A binder for this flavin reductase from Eubacteriales faces a mixed chemical problem. The site combines strand backbone that needs hydrogen-bond partners, polar loops, and helices bearing aromatic and charged side chains. A 70-residue minibinder has to cover the nonpolar parts without burying polar groups unpaired.

Target sequence: MERTATQCITYGLYMLSTVWEKKANGCIIDTCMQISHEPVQIAIAVSNQSYTCELLKKSGIFAVSILDETCTFETIKHFGYQSGRDVDKMKTLELPVNEQGIPYLGWQSVAMLGATVTEKISCGSHTLFIGTVIKSKILSEKAPLTYAEYQRRVKMYT

Starting binder: DEEFEEFARMFADYFGIPDEDELYLELRYLYEQYKKEGKDFRDYTKEDFRKLAEKYFPELNGRMALYLRR

Computed backbone of the complex, before any changes:
């Protein structure tokens, strides 16, 4: 555990959202990857303790907003540093809504992927969700943000 | 900012994080929040640090969440 090879994995940065019975929520993940191209399927890993995980288990649908290079610390703080159990994170931002009824981040994002869950796998502290992508939208031509680039950017300015 | 560096190293040691700079933004934010808690971090157990991070990062589900479960 002192040094782990797993830190060498390249991660993106994403806002994961869902809706269940008119309650919408979003969180921050870096654990997203495409696992099939026919049908198009993605896998996401979500902490079991999060409100987003609770809602997603019930709804069976989700959206991933692929964050772009302009994404700000304030956006990450808004979705990641507060619980949707305590505050309605989505209501104050007037987010666009996709065809599945899921709010997504229409700015600071390269693309939105809307998916229907086909598998749920318990992985200790997290649940792995596999979803078939049924909606997609390109939102900008900017470069996607990686977790490493996000951290490096702040170190340069502080 | 020697106190922050000590805080960050101690956190990283408890959770097996070899380079605390991989979590700089999270640790900086957590340290600023810790100063409001009243108990000196030098007296924290691993569980105290875990609870602090869970309080302030409830929907940050990436690498921080993976480290905290170790």
């Amino acid at each position: 555990m002192e040094r782990t090879a797993t830190q060498c994995i390249t991660y993106g940065l994403y806002m994961l959202s869902t809706v269940w019975e008119k309650k919408a929520n979003g969180c921050i993940i870096d654990t997203c990857m495409q696992i099939s191209h026919e049908p198009v399927q993605i896998a996401i890993a979500v902490s079991n303790q999060s409100y987003t995980c609770e809602l997603l288990k019930k709804s069976g649908i989700f959206a991933v907003s692929i964050l772009d290079e302009t994404c700000t610390f304030e956006t990450i703080k808004h979705f990641g540093y507060q619980s949707g159990r305590d505050v309605d994170k989505m209501k104050t931002l007037e987010l666009p809504v996709n065809e599945q009824g899921i709010p997504y981040l229409g700015w600071q994002s390269v693309a939105m992927l809307g998916a229907t869950v086909t598998e749920k796998i318990s992985c200790g502290s997290h649940t792995l969700f596999i979803g078939t992508v049924i909606k997609s939208k390109i939102l900008s031509e900017k470069a996607p943000l990686t977790y490493a680039e996000y951290q490096r950017r702040v170190k340069m300015y502080t | 900012d020697e106190e922050f560096e000590e805080f960050a190293r101690m956190f990283a040691d408890y959770f097996g994080i070899p380079d605390e700079d991989e979590l700089y933004l999270e640790l900086r934010y957590l340290y600023e929040q810790y100063k409001k808690e009243g108990k000196d971090f030098r007296d924290y157990t691993k569980e105290d640090f875990r609870k602090l991070a869970e309080k302030y990062f409830p929907e940050l589900n990436g690498r921080m969440a993976l480290y905290l479960r170790r």

Every structure and binding effect described here is predicted by computation, and none is measured. Each round edits the template, the best design so far, and is judged against it.

## Round 1: Positions 16 and 54

The edits are G16->M/E54->L. Binder G16, in a loop, only grazes target M1, and E54, in helix 3, only grazes target Q49. The predicted effect on binding is a probable impairment. The variant has no reliable modelled placement, and such faint original contacts do not explain why. Losing glycine's flexibility or a surface charge could disturb the binder itself.

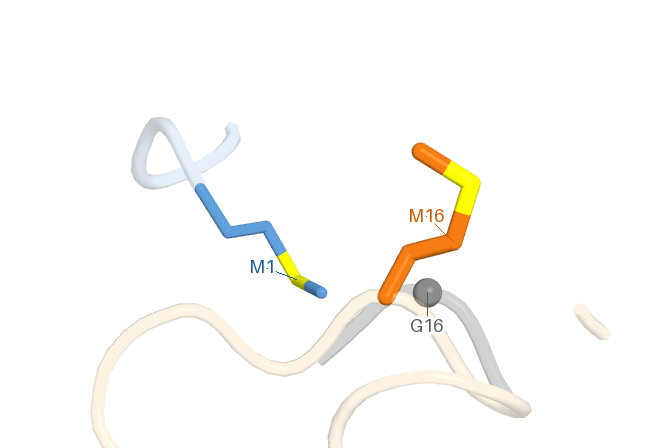
G16->M near target M1, with the old side chain in gray, the new one in orange and target residues in blue. In every panel, a dashed line is a polar contact in that particular model; the description keeps to bonds found in a majority of the models.

## Round 2: Positions 59 and 61

E59->D/N61->S shortens two residues in the loop before helix 4. Binder E59 hydrogen-bonds to target N25 and T52, forms a salt bridge with K89, packs on C27 and G80, and pairs its backbone with I28 and G80. Binder N61 also pairs with the target's I28 backbone and rests on S47.

Swap these in and the design ends up a weaker binder in the prediction, with no dependable pose. Aspartate keeps the charge but may not reach the same partners, although the serine could also be responsible.

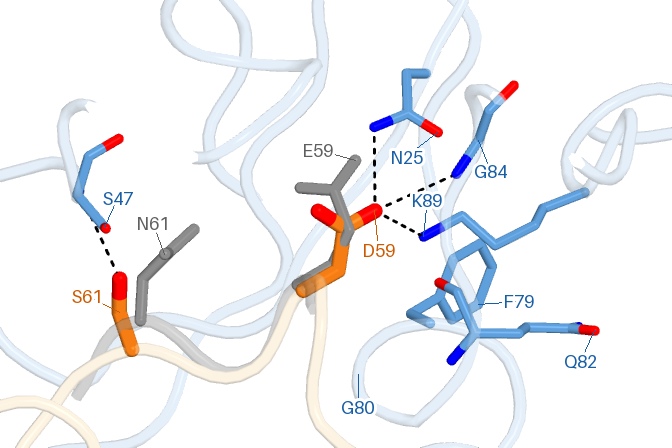
E59->D/N61->S among target N25, S47, G80 and K89.

## Round 3: Positions 26 and 59

E26->L/E59->H replaces two carboxylates: that of binder E26, which hydrogen-bonds from helix 2 to target Y147 and Q151, and that of E59. This variant should, by prediction, bind far less tightly than the template. Its position on the target is uncertain. Leucine's side chain cannot hydrogen-bond and histidine lacks the negative charge, so either edit could undo polar pairing.

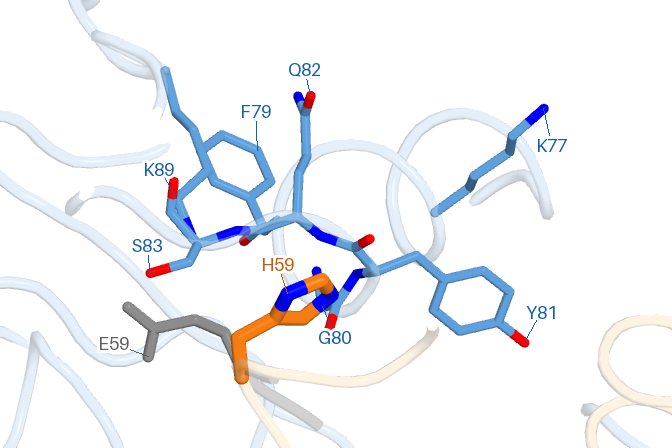
E59->H overlaid on the template's pose, near target G80, Y81 and K89.

## Round 4: Position 59

E59->Y alone puts a phenol where the binder's glutamate meets target N25, T52 and K89. Following this edit, the target is expected to be bound far worse than by the template. No trustworthy pose emerges. Tyrosine can hydrogen-bond, but its bulky, neutral ring is probably a poor substitute for a carboxylate on a slender chain.

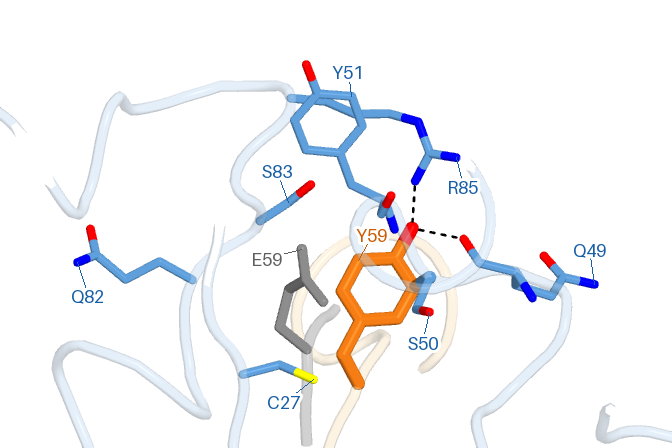
E59->Y with target C27, S50, Y51 and Q82.

## Round 5: Position 59

E59->L offers a compact hydrocarbon in place of the glutamate, which packs on target C27 and G80 alongside its polar bonds. Predicted affinity for the target: greatly worsened. Again the binder cannot be placed with confidence. Leucine is much smaller than tyrosine, so bulk alone is an unlikely explanation; the polar partners seem to matter.

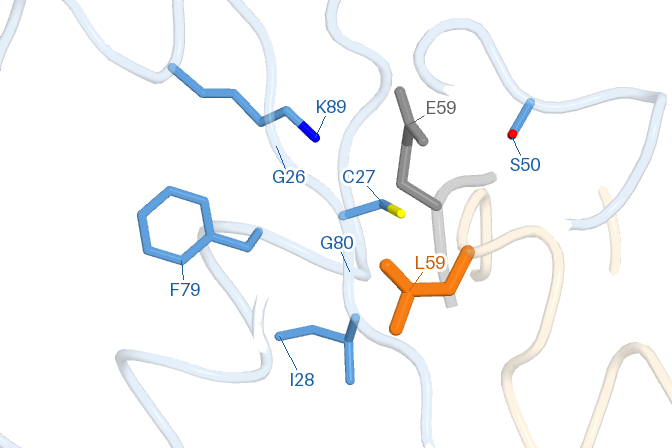
E59->L set on the template's pose, beside target C27, I28, G80 and K89.

## Round 6: Positions 24 and 59

Y24->F/E59->M removes a hydroxyl and a carboxylate. Binder Y24, in helix 2, lies on target V154 and K155 and bonds through its backbone to Q151, while E59 holds its polar network. Once these edits are in the sequence, computed affinity is lower. The pose is unresolved. Methionine approximates glutamate's reach without its charge, which suggests that length is not enough, though the phenylalanine's share is unknown.

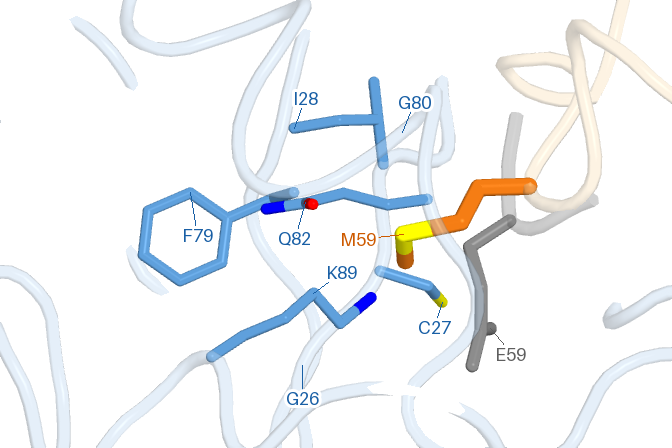
E59->M superimposed on the template's pose, near target C27, G80 and K89.

## Round 7: Positions 22 and 25

E22->A/L25->A trims helix 2. Binder E22 only brushes target Q7, Y147 and Q151, whereas L25 packs on Y150, Q151 and V154. The predicted effect is a large improvement, and the variant becomes the template.

Binder A25 keeps Y150, V154 and a backbone bond to Q151, and now touches target F73. A22 remains marginal. Elsewhere, binder R70 gains a hydrogen bond to target T4, and binder Y67 loses one to Q7. Smaller side chains may let the helix seat more snugly, and alanine favors helical structure, but neither edit can be credited separately.

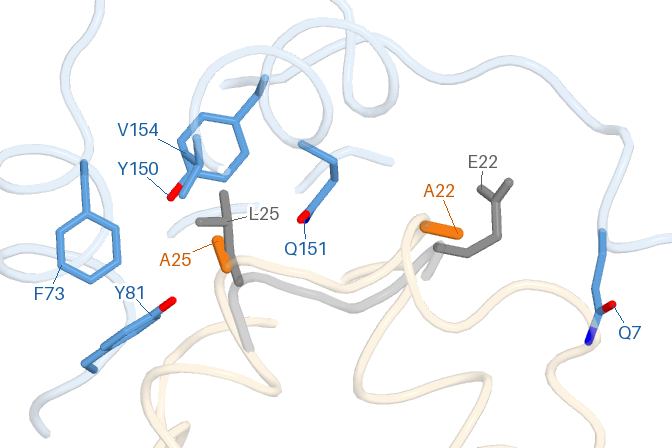
E22->A/L25->A facing target Q7, F73, Y150, Q151 and V154.

## Round 8: Position 23

L23->F enlarges a helix 2 residue that rests against target Y147. With this swap, the design is predicted to bind about like the template, which is retained. The phenylalanine meets the same tyrosine and finds no new partner, so its extra surface apparently adds little. The hydrogen-bond changes at binder Y67 and R70 from the previous round reverse.

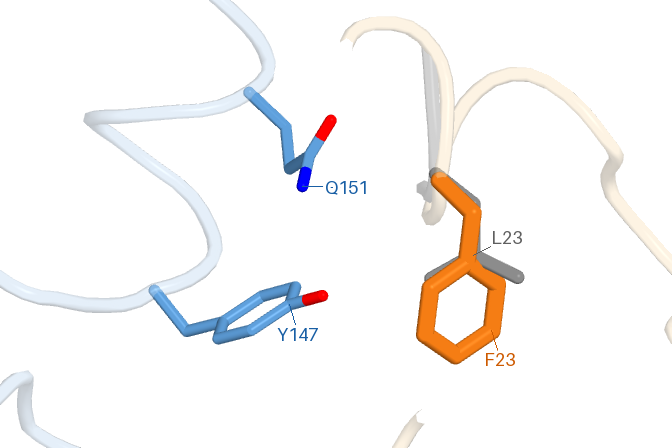
L23->F beside target Y147 and Q151.

## Round 9: Positions 18 and 60

P18->R/L60->M alters two loops. Binder P18 lies against target M1, R3 and Q7. L60 packs on target I28, G80 and Y81 and pairs its backbone with G80. The variant should bind more tightly in the model, and both edits are carried forward.

Binder R18 packs on target T4 and makes a backbone hydrogen bond to Q7, plausibly helped by the backbone NH that proline lacks. M60 keeps leucine's contacts and extends to target I76, as suits a longer, flexible nonpolar chain. Binder E26 also gains a hydrogen bond to target Y81. Either edit, or both, may supply the gain.

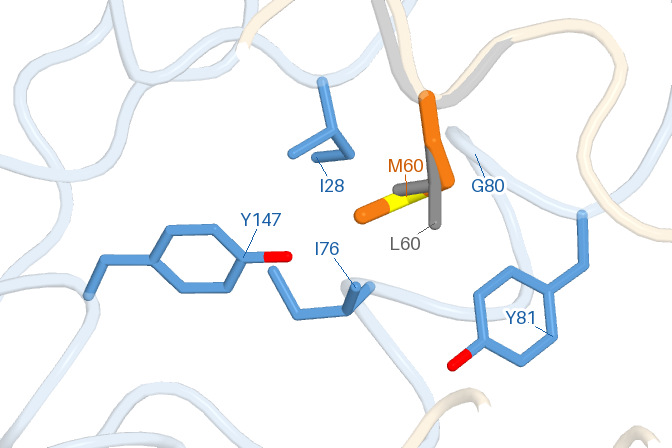
L60->M among target I28, I76, G80 and Y81.

## Round 10: Position 24

Y24->S keeps a hydroxyl but removes the ring. In this template, binder Y24 packs on target V154 and K155 and hydrogen-bonds to T158. After the edit, predicted binding is far worse.

Serine retains only the backbone bond to target Q151. Binder E26 also loses its bond to target Y81, and binder Y29 leaves F73 and K77. The ring probably both covers nonpolar surface and steadies helix 2 against the target.

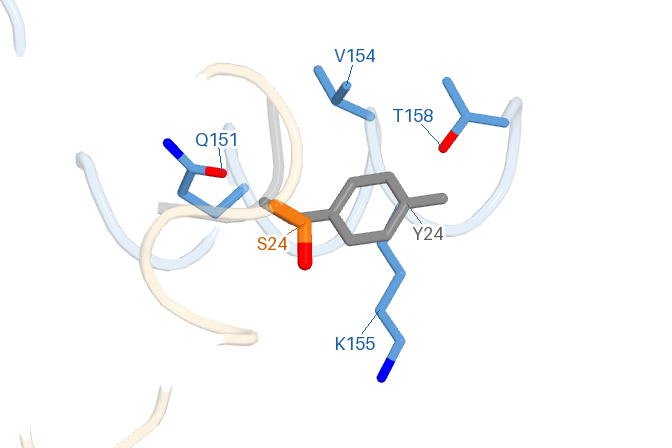
Y24->S opposite target Q151, V154, K155 and T158.

## Round 11: Positions 21 and 61

The edits are D21->E/N61->M. Binder D21 forms a salt bridge with target K155. N61 now packs on target C27, V46 and S47, hydrogen-bonds to S50, and makes backbone bonds with I28, S47 and H126. Computed affinity for the target: much worsened.

E21 preserves the salt bridge. M61 finds packing on target I29 but loses the bonds to S47, S50 and H126, and neighboring binder G62 also releases H126. This points to the loss of asparagine's small polar amide, although the edits are not separated.

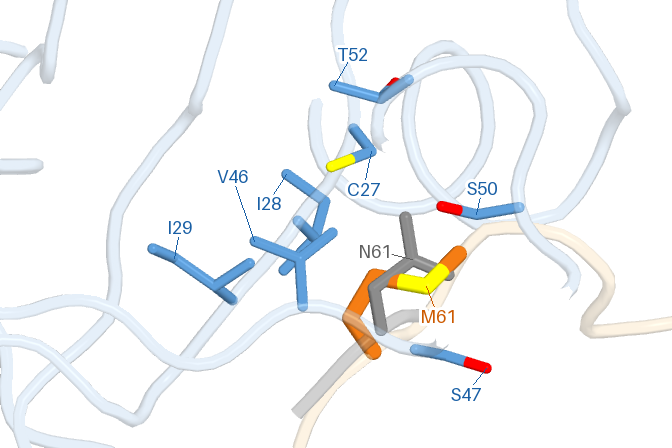
N61->M surrounded by target C27, I28, I29, S47 and S50.

## Round 12: Positions 25 and 69

A25->F/R69->H introduces two rings. Binder A25 sits against target F73, Y150 and V154, and R69, in helix 4, rests on target S125. With these edits in place, modelled affinity is far lower.

H69 still touches S125. F25 keeps F73 and V154 but loses Y150 and the backbone bond to Q151, while the hydrogen bonds of binder Y24 to T158 and E26 to Y81 disappear. The phenyl ring may wedge helix 2 away, consistent with round 7, but the histidine cannot be excluded.

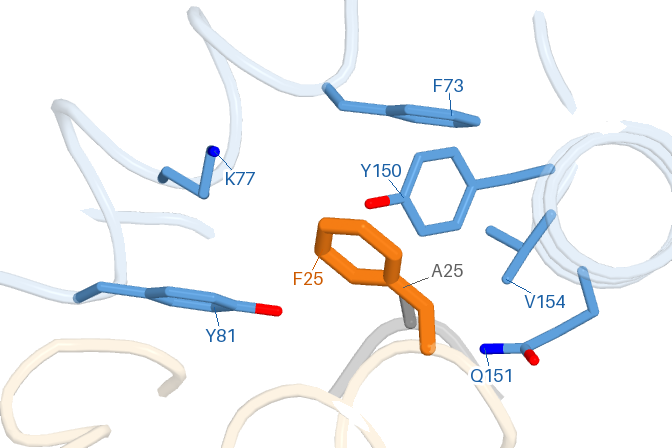
A25->F against target F73, Y150, Q151 and V154.

## Round 13: Position 63

R63->Q changes a helix 4 residue that packs on target Y11 and Y147, hydrogen-bonds to the Q7 backbone, and bonds through its own backbone to D30. The prediction is a probable improvement, and this becomes the template.

Glutamine gives up Q7 but keeps the other contacts, adding packing and a side-chain hydrogen bond to target D30. Arginine might seem the natural partner for an aspartate, yet it forms no salt bridge here. The shorter amide appears better matched to the distance.

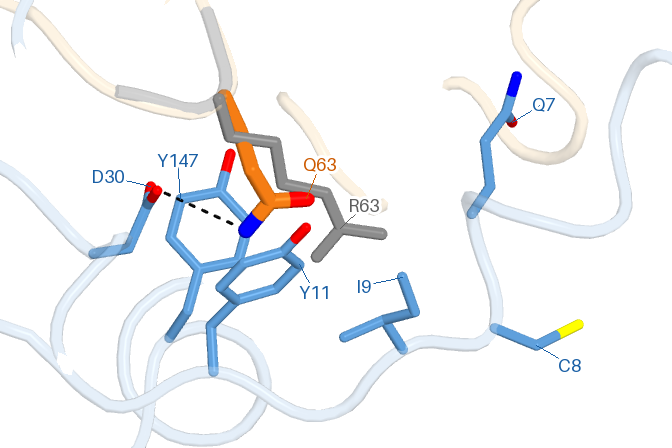
R63->Q near target Q7, Y11, D30 and Y147.

## Round 14: Positions 23 and 59

L23->D/E59->D installs two aspartates. Binder L23 now only skims target Y147 and Q151. E59 bonds to target N25, T52 and the backbones of Y51 and T52, with no K89 salt bridge in this template. Make these swaps and the design ends up a far weaker predicted binder, without a credible pose. As in round 2, short reach at position 59 is a plausible cause, though aspartate could also destabilize helix 2.

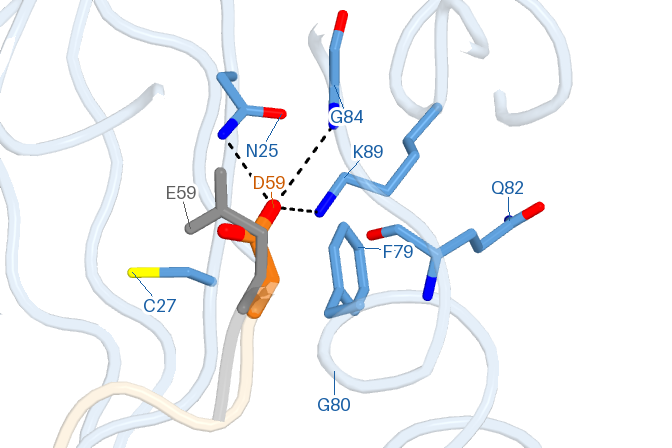
E59->D with target N25, C27, G80 and K89.

## Round 15: Position 24

Y24->W enlarges the binder ring that covers target V154 and K155 and hydrogen-bonds to T158. The variant should bind about as well as the template, according to the model, and is not adopted. Tryptophan keeps the packing and the backbone bond to Q151, and trades the T158 hydrogen bond for surface contact. Taken with the serine result, this suggests that the ring matters more than the hydroxyl.

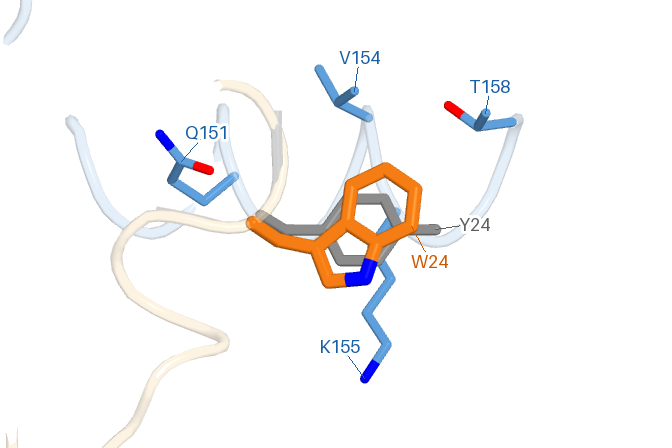
Y24->W over target V154, K155 and T158.

## Round 16: Positions 61 and 63

N61->F/Q63->V replaces two binder amides with hydrocarbons. N61 bonds to target I28, S47, S50 and H126, while Q63 bonds to D30 and packs on Y11 and Y147. Following these edits, the target is predicted to be bound far worse.

F61 retains some packing but only the I28 bond, and V63 touches only Y11. Both positions lose polar pairing, so either may be responsible. Phenylalanine drops the same bonds as methionine did at position 61.

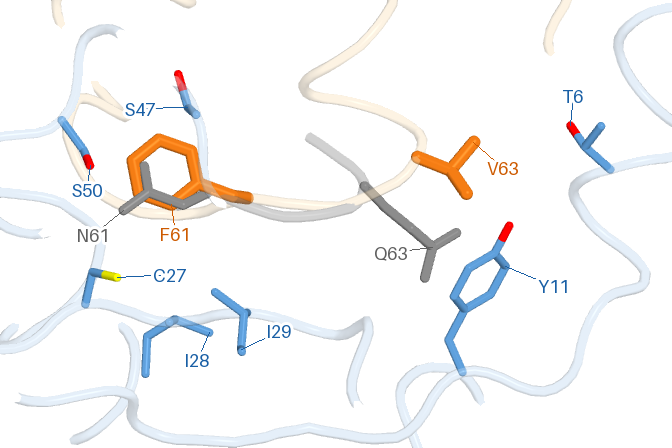
N61->F/Q63->V among target Y11, C27, I28, S47 and S50.

## Round 17: Positions 18 and 59

The edits are R18->Y/E59->L. Binder R18 contacts target T4 and Q7, and E59 bonds to N25, Y51 and T52. Expected affinity for the target: sharply worsened. No reliable pose is found. Leucine at 59 alone gave a similarly large predicted loss in round 5, so little can be learned about the tyrosine.

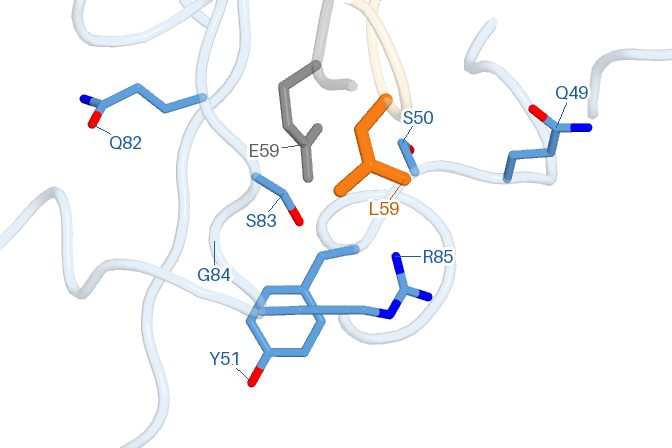
E59->L near target S50, Y51, Q82 and S83.

## Round 18: Positions 22 and 67

A22->R/Y67->Q changes helices 2 and 4. Binder A22 makes a backbone bond to target Y147, and Y67 packs on target Q7. Once these edits are in, predicted affinity is essentially unchanged, and the template stays.

R22 keeps the Y147 bond and reaches the Q7 backbone, while Q67 exchanges packing for a hydrogen bond to Q7. Binder G62 loses its bond to target H126. The new bonds may merely offset what is lost, including bonds to water.

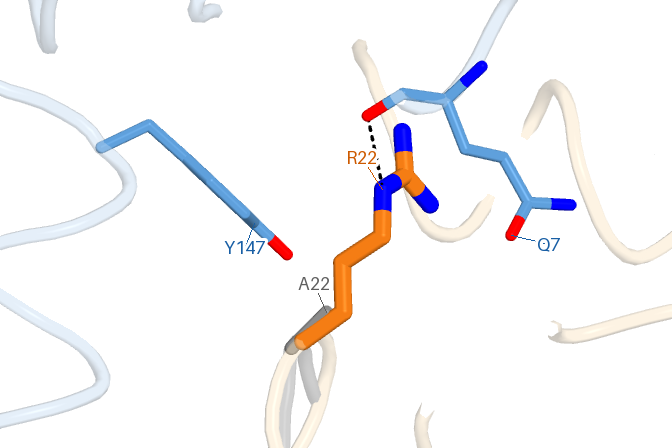
A22->R beside target Q7 and Y147.

## What the target asks of a binder

The best design is the template from round 13, carrying P18->R/E22->A/L25->A/L60->M/R63->Q. It has a confidently modelled interface and is predicted to bind far better than the start.

Final binder: DEEFEEFARMFADYFGIRDEDALYAELRYLYEQYKKEGKDFRDYTKEDFRKLAEKYFPEMNGQMALYLRR

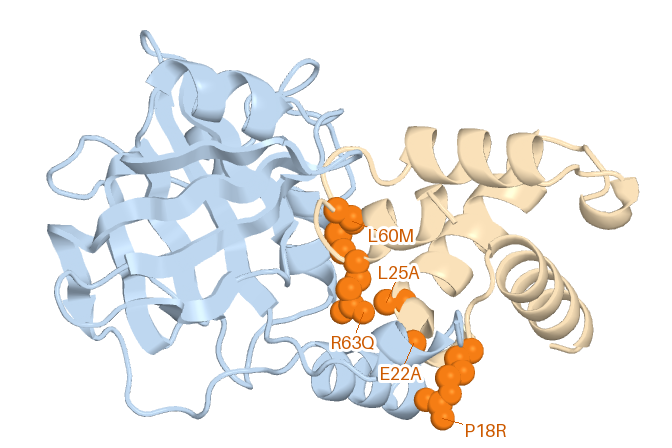
The final complex, with the target in pale blue, the binder in pale orange and side chains changed from the start as orange spheres.

The predictions favor a binder loop at positions 59 to 61 that pairs its backbone with target I28, G80 and S47. Position 59 calls for glutamate, as every variant replacing it fares worse. Flexible, nonpolar methionine suits position 60, reaching target I76. Amides suit the polar sites nearby: asparagine at 61 for target S50, and glutamine at 63 for target D30.

On binder helix 2, the predictions favor an aromatic ring at 24 over target V154 and K155, and a small residue at 25 against F73 and Y150. Acids at 21 and 26 pair with target K155 and with Y81 and Q151, though neither is tested alone. Arginine at 18 accompanies a gain, while positions 22, 23 and 67 tolerate some change.

The modelled results argue against shortening or neutralizing binder E59 and against removing the ring at 24. Less certainly, because the evidence comes from paired edits, they also disfavor bulk at 25 and hydrophobic replacements for the amides at 61 and 63.